# Designing a minibinder for a Flavobacterium PsbP C-terminal domain-containing protein

How can a small protein grip a surface where tyrosines and leucines lie among charged groups and exposed backbone? It has to cover the greasy parts without stranding polar atoms away from water. That is the problem posed by this site on the target, a PsbP C-terminal domain-containing protein from Flavobacterium.

Target: MKIKTYLTALLILVSFNFYAQSKMLTGPKHLIRLEIPKNWVQAENDQIPFLIRPDEKNSSDDTYMYVYGLDYQSPPDLNLWIEGNSSELKNDIPEIKIGELNYSFENLKKDNFLTGRYKVVSYIYPNFKEEALLVIESKTTIITAVLAAKDHAEFNKYLNSFKELVNSIKINAAKVTFE

Starting binder, 72 residues: MEEIELTPEEAEILKRIARRQRGYLRARDGDDDPDGVLPFEFLIDEDGNTQYTVFYYTDDPDDDEVRLFRVR

Predicted starting complex, target first:
Amino acid sequence: MKIKTYLTALLILVSFNFYAQSKMLTGPKHLIRLEIPKNWVQAENDQIPFLIRPDEKNSSDDTYMYVYGLDYQSPPDLNLWIEGNSSELKNDIPEIKIGELNYSFENLKKDNFLTGRYKVVSYIYPNFKEEALLVIESKTTIITAVLAAKDHAEFNKYLNSFKELVNSIKINAAKVTFE
Amino acid sequence: MEEIELTPEEAEILKRIARRQRGYLRARDGDDDPDGVLPFEFLIDEDGNTQYTVFYYTDDPDDDEVRLFRVR
């Protein structure tokens, strides 16, 4: 009886640990579920819906990931959204280097809300900061996930964590109204 | 309307979000920007209390400062 009780308690403890890592973000027209990657923690902040950084003593303050959605009244277009963003960046930072990362994510395929279109854009700034920006198109919402890193070395170090975060993402339509 | 005090990290990220929003809306709608104030909004979930926040991004071409305001 005591051994069976300990095994049951251990299973419950393991189950609770898995659920504690899951997060939910919402806006007026979207719901995003995701999981914090292994060895990452939420950064303390009041204004960013989801902001995490490495759980490491020596990681840079310039290295973090964040996720958000932006709702629109008219259906957004992935390519126009990225073109507009790239144009704005080139105007502000003419020396920025913009590229594309060809990743596939099975969880982002077309469904009742997602269009199945998404793209990962990369940025290298003049100060050598490096970013990956995933842009996901849905019927009403652009969802983004960003890895920002101090430099190329940290970007490469955490790129697998970025993929782990993105692979955990589940997106649904939502209807949230405030008075 | 209330101006929000931001940590440096919050300010950096919100400015990037606002600039992405501005870039898209300019590309979609042409060069006719509103008076430098482009709303974006999202809910902030904290311990079962969801807070609805709308931010305004205002950028004077002669002033590099970006300011953010909570409306709701």

Every structure and outcome here is a computed prediction, not a laboratory measurement. Each variant is made from the current lead, the best design so far, and compared with it. Residues belong to the binder unless marked as the target's.

## I17->L and E41->R

Helix residue I17 rests against target Y68, while strand residue E41 grazes target P28 and L70. Would swapping the starting design for this variant improve it?

Prediction: No, a large setback. L17 still meets target Y68, and R41 reaches target P49 and the Q47 backbone, but R20 loses its hydrogen bond to target Y68. Either mutation could be responsible.

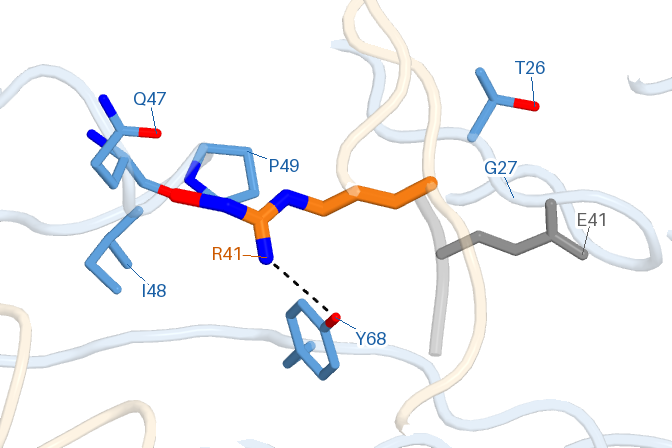
E41->R near target Q47, P49 and Y68, with the old binder laid onto the new pose, the old side chain gray, the new orange and target residues blue. Dashes in these pictures mark polar contacts in a single prediction; the discussion ignores those that don't recur across predictions.

## I17->E

This mutation puts a carboxylate where isoleucine meets target Y68. Is binding weaker or stronger?

Prediction: Much weaker. E17 hydrogen-bonds to target Y66, but R16, R20 and Q21 lose hydrogen bonds to target Y125, Y68 and Y72, respectively. Partly burying a charge among aromatic rings probably costs more than the new bond repays.

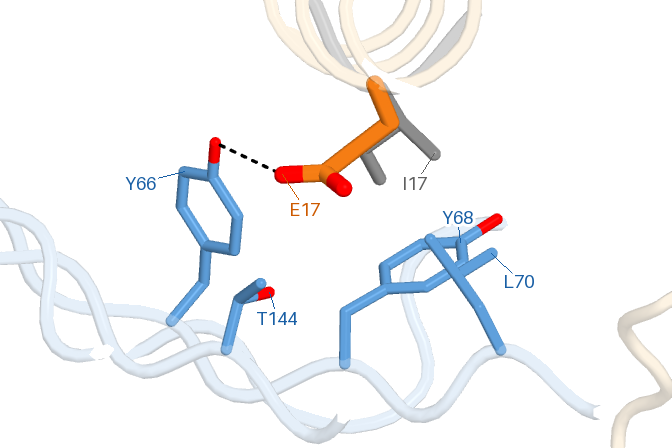
I17->E beside target Y66, Y68 and L70.

## G23->A and Q51->Y

G23, in the helix, skims target G84, N85 and E88, while Q51, in the second strand, has no lasting contact. Is this version a better binder?

Prediction: Yes, far better, and it becomes the current lead. A23 nestles against target N85 and E88, and Y51 brushes target Q47. New hydrogen bonds link R20 to target N85 and Y24 to the target D77 backbone. Alanine may steady the helix while filling a small gap, though the two mutations' contributions cannot be separated.

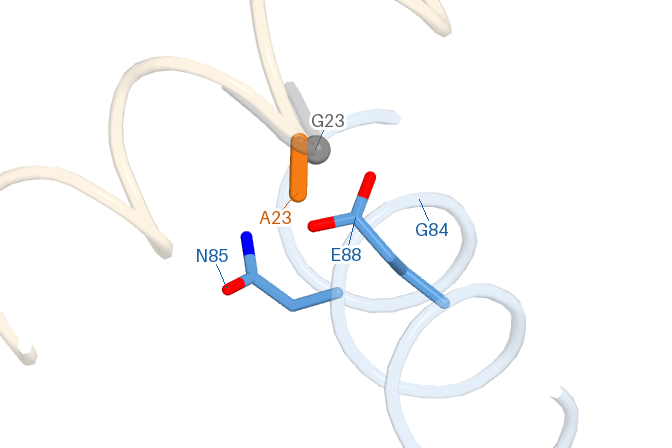
G23->A beside target G84, N85 and E88.

## I17->R and R28->P

In the current lead's helix, I17 touches target Y66 and Y68, and R28 touches target L80. Do these mutations help the binder stick?

Prediction: No, expected binding is far worse. The variant cannot be placed reliably on the target, so its contacts are unknown. A bulky charge among the tyrosines and a helix-disrupting proline are both plausible causes.

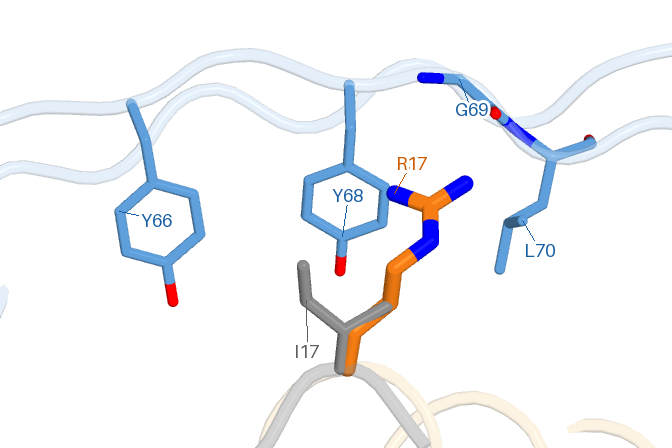
I17->R near target Y66 and Y68, with the variant laid onto the earlier design's pose.

## F42->Y

F42, in the first strand, lies against target P49 and Y68. Would adding a hydroxyl improve on the current lead?

Prediction: No, it is a lateral change. Y42 keeps target P49 but leaves target Y68, and R20 gains a salt bridge to target E131. Either aromatic ring seems to serve.

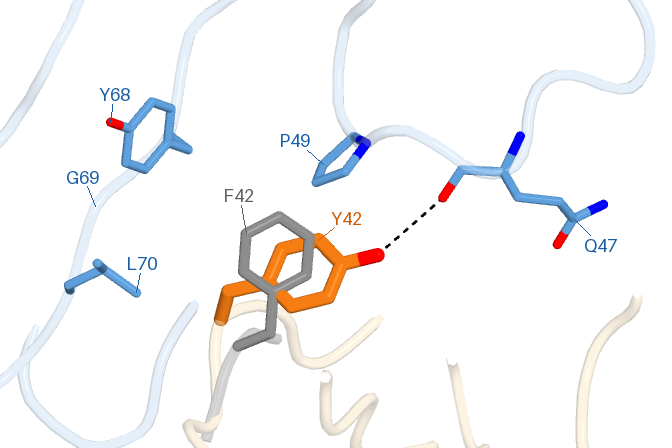
F42->Y beside target P49 and Y68.

## Y24->V and I44->T

Helix residue Y24 spans target Y72, P76, L80 and W81 and hydrogen-bonds to the target D77 backbone. Strand residue I44 pairs backbones with target T26 and touches target G27, P28, V176 and F178. Weaker or stronger with both side chains trimmed?

Prediction: Much weaker. V24 reaches only target Y72 and W81, T44 keeps only the backbone bond, and R20 loses hydrogen bonds to target Y68 and N85. Reduced nonpolar coverage at either position could explain the drop.

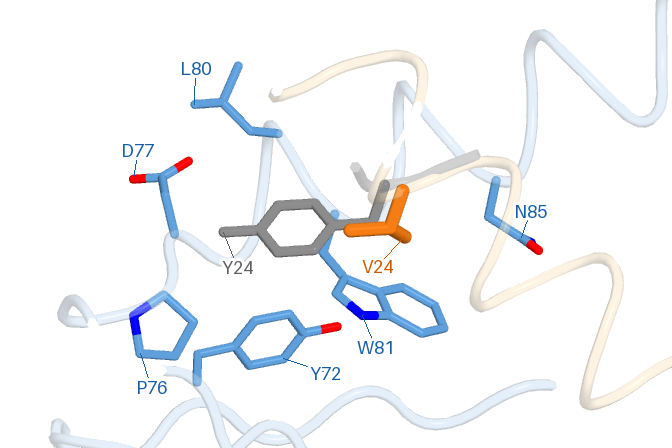
Y24->V among target Y72, P76, L80 and W81.

## L43->V

L43, in the first strand, makes only glancing contact with target T26 and P49. Does valine make a better binder?

Prediction: No, the two are on par. V43 settles against target P49, but this small contact apparently adds little.

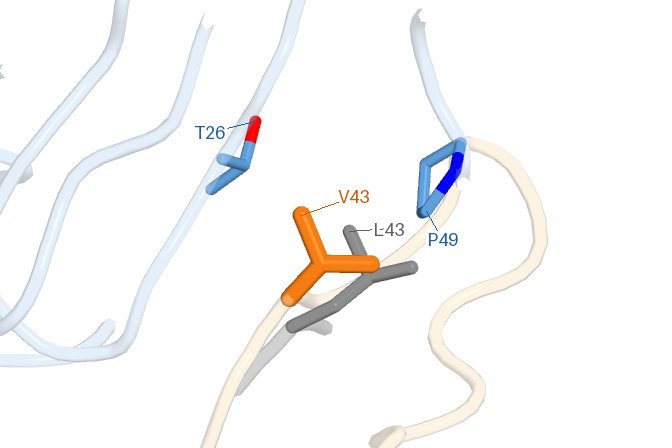
L43->V beside target T26 and P49.

## E9->D

E9, early in the helix, forms a salt bridge with target R53. Does a shorter acid improve the grip?

Prediction: No, modelled binding stays roughly where it is. D9 makes the same bridge, suggesting that either length can reach.

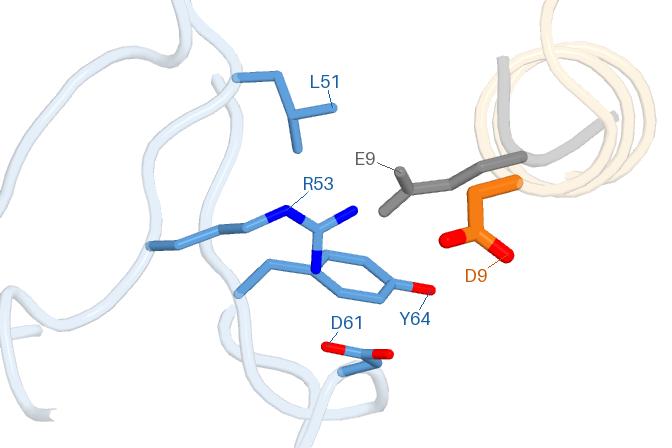
E9->D near target R53 and D61.

## L43->W

The leucine that skims target T26 and P49 becomes a large aromatic residue. Would this swap improve on the current lead?

Prediction: Yes, an improvement, and it is carried forward. W43 lies against target P49, and L68 gains contact with target Q47. Since valine also reaches that proline without benefit, the broad face of the indole ring may be what helps.

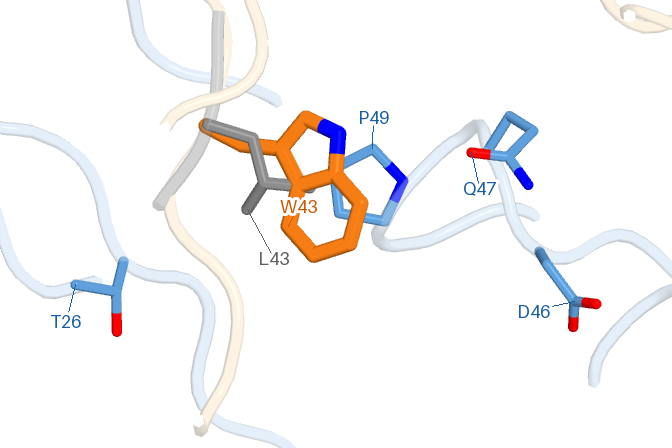
L43->W beside target T26, Q47 and P49.

## I44->N

I44 pairs backbones with target T26 and now covers target T26, G27 and P28. Is binding weaker or stronger with a polar amide here?

Prediction: Weaker. N44 keeps the pairing and adds a hydrogen bond to target T26, yet its packing shrinks to target G27, and L68 leaves target Q47. Nonpolar fit seems worth more here than the added bond.

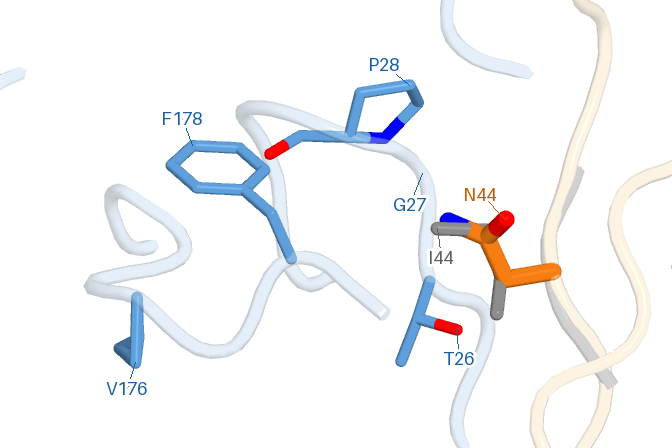
I44->N beside target T26, G27 and P28.

## F40->Q

F40, in the first strand, leans on target L70. Is the glutamine version a better binder?

Prediction: No, they are about level. Q40 still touches target L70, so this contact appears not to need a ring.

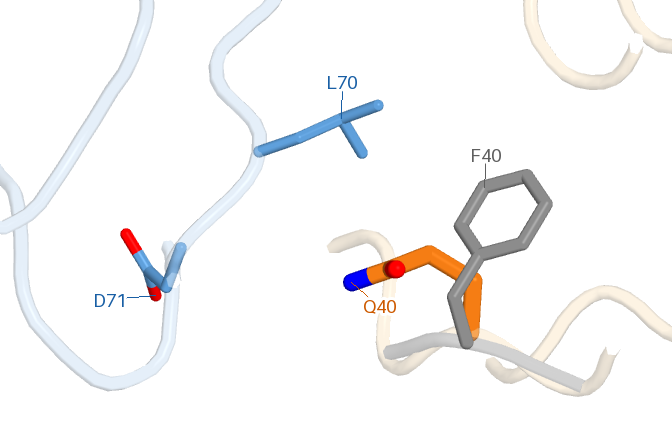
F40->Q beside target L70 and D71.

## F42->Q and G48->I

F42 contacts target P49 and Y68, whereas G48, in the second strand, has no regular partner on the target. Does this pair of mutations tighten binding?

Prediction: No, computed binding is far worse. The binder shifts, Q42 meets target F178, and the backbone bond between I44 and target T26 disappears. I48 stays out of contact. Losing the ring may unseat the strand, or replacing glycine may strain the fold.

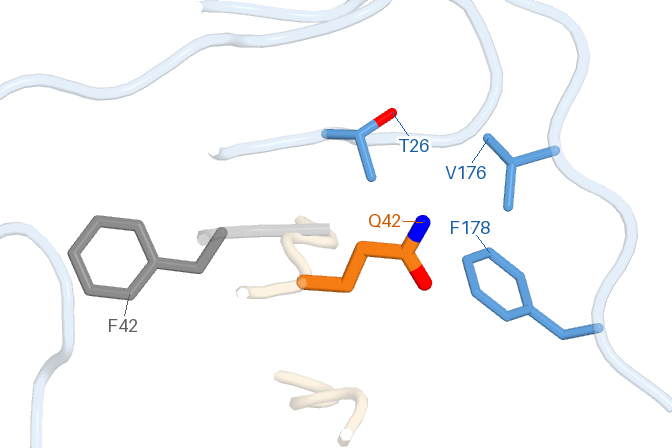
F42->Q near target T26, V176 and F178, with the old binder laid onto the new pose.

## L6->D and E46->F

Both positions are in loops, where L6 touches target Q47 and E46 makes no persistent contact. Would this variant be an upgrade?

Prediction: No, a large setback. D6 only grazes target Q47, F46 finds no steady partner, and I44 comes away from target G27 and P28. The lost packing may matter, but the contacts do not reveal which mutation drives the result.

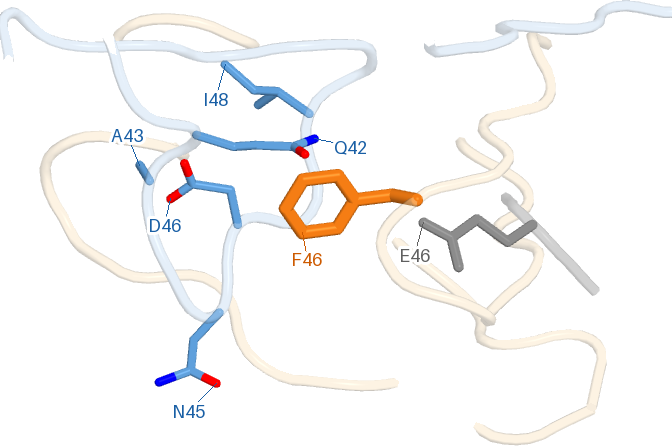
E46->F with target N45, D46 and I48, the old binder laid onto the new pose.

## D47->S

Loop residue D47 does not engage the target. Weaker or stronger without its charge?

Prediction: Neither. S47 is also out of contact, which probably explains the tolerance.

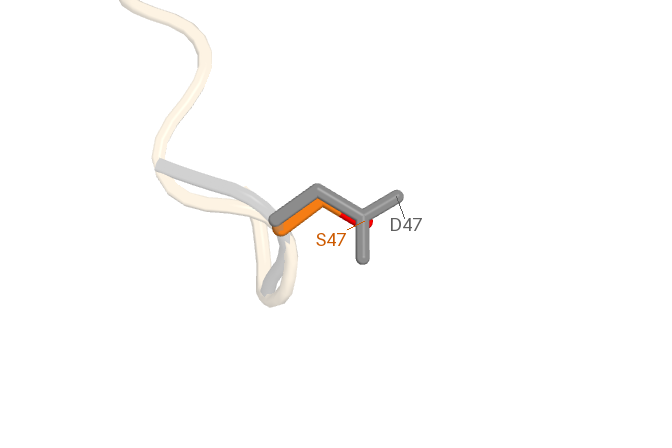
D47->S, with no target residue close enough to draw.

## R26->T

Helix residue R26 forms a salt bridge with target E88. Does threonine make a better binder?

Prediction: No, they are on par. T26 gives up the contact, perhaps cheaply because R22 still pairs with target E88.

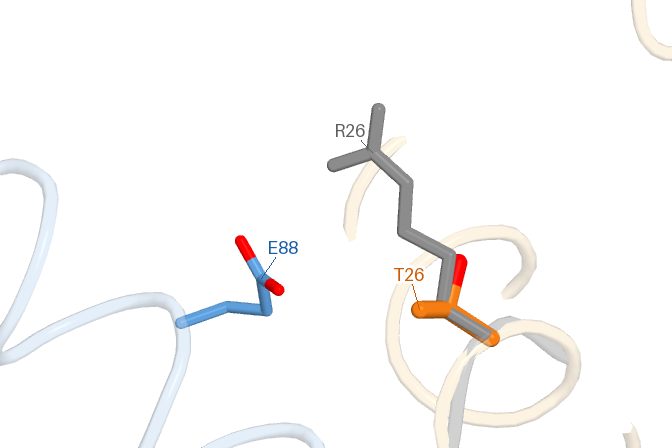
R26->T near target E88.

## A23->D

A23 sits against target N85 and E88. Does an acid here help the binder stick?

Prediction: No, expected binding hardly moves. D23 keeps both contacts, although its charge lies close to target E88 and R22 loses its bridge to that residue. The contacts do not explain why this goes unpenalized.

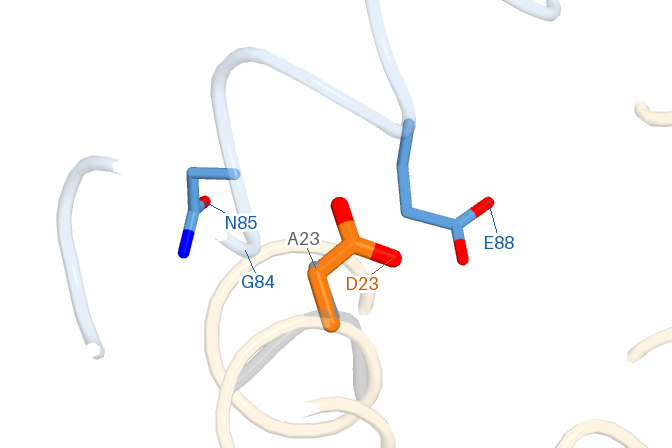
A23->D beside target G84, N85 and E88.

## A23->N and W43->I

A23 meets target N85 and E88, and W43 covers target P49. Would replacing both improve on the current lead?

Prediction: No, a setback. N23 adds a hydrogen bond to target N85, I43 touches target L25 instead of P49, and R20 loses its bond to target Y68. Since position 23 tolerates aspartate, removing tryptophan is the likelier cause, though it is not isolated here.

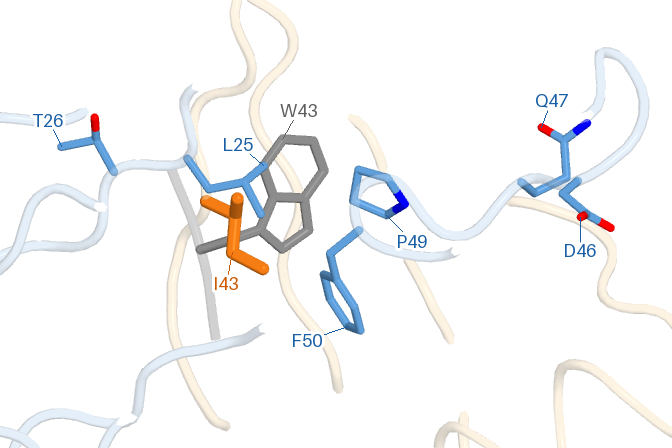
W43->I near target L25, T26 and P49.

## F40->W and I44->L

F40 touches target L70, while I44 holds the target's T26 to P28 stretch. Is binding weaker or stronger with different hydrophobic shapes at these strand positions?

Prediction: Much weaker. W40 moves to target Y68, which F42 no longer touches, and L44 loses the backbone pairing and merely brushes target M24. Either the bulkier ring or leucine's different branching may dislodge the strand.

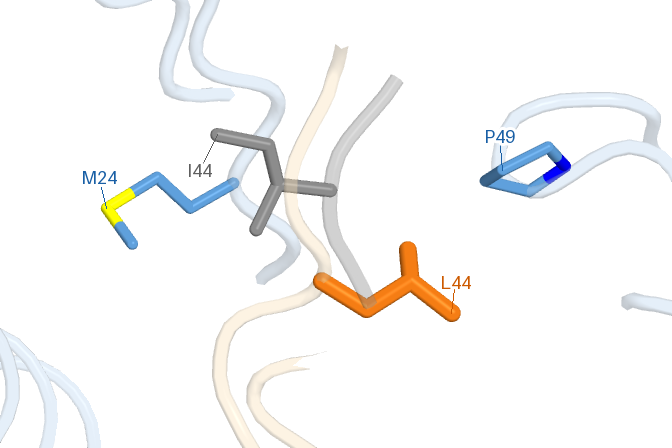
I44->L near target M24 and P49, with the old binder laid onto the new pose.

## The final design

The best design overall carries G23->A, L43->W and Q51->Y. It is predicted to bind far better than the start, with a confidently modelled interface.

Final sequence: MEEIELTPEEAEILKRIARRQRAYLRARDGDDDPDGVLPFEFWIDEDGNTYYTVFYYTDDPDDDEVRLFRVR

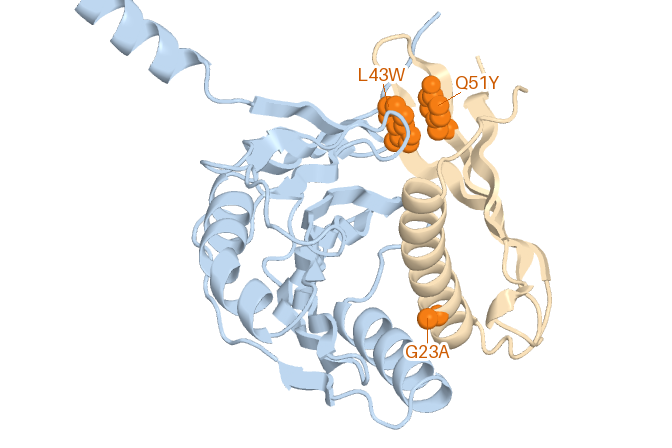
The final complex, with the target pale blue, the binder pale orange and side chains that differ from the start as orange spheres.

## What does this target want from a binder?

The predictions favor a helix laid across the target's aromatic surface. It presents nonpolar I17 to target Y66 and Y68, R20 to hydrogen-bond with those tyrosines, and the large ring of Y24 to target Y72, P76, L80 and W81. Several poorer variants lose the bond between R20 and target Y68. Alanine at 23 and tyrosine at 51 are favored as a pair.

They also favor a strand that pairs backbones with target T26, with isoleucine at 44, tryptophan at 43 against target P49, and probably an aromatic ring at 42. There is more freedom elsewhere: position 9 accepts either acid, and positions 23, 26, 40 and 47 each tolerate a polar replacement.

The predictions argue against an acid at 17 and an amide at 44, even when these add hydrogen bonds. Paired mutations suggest further caution about shrinking Y24, putting proline in the helix, or replacing L6 or G48.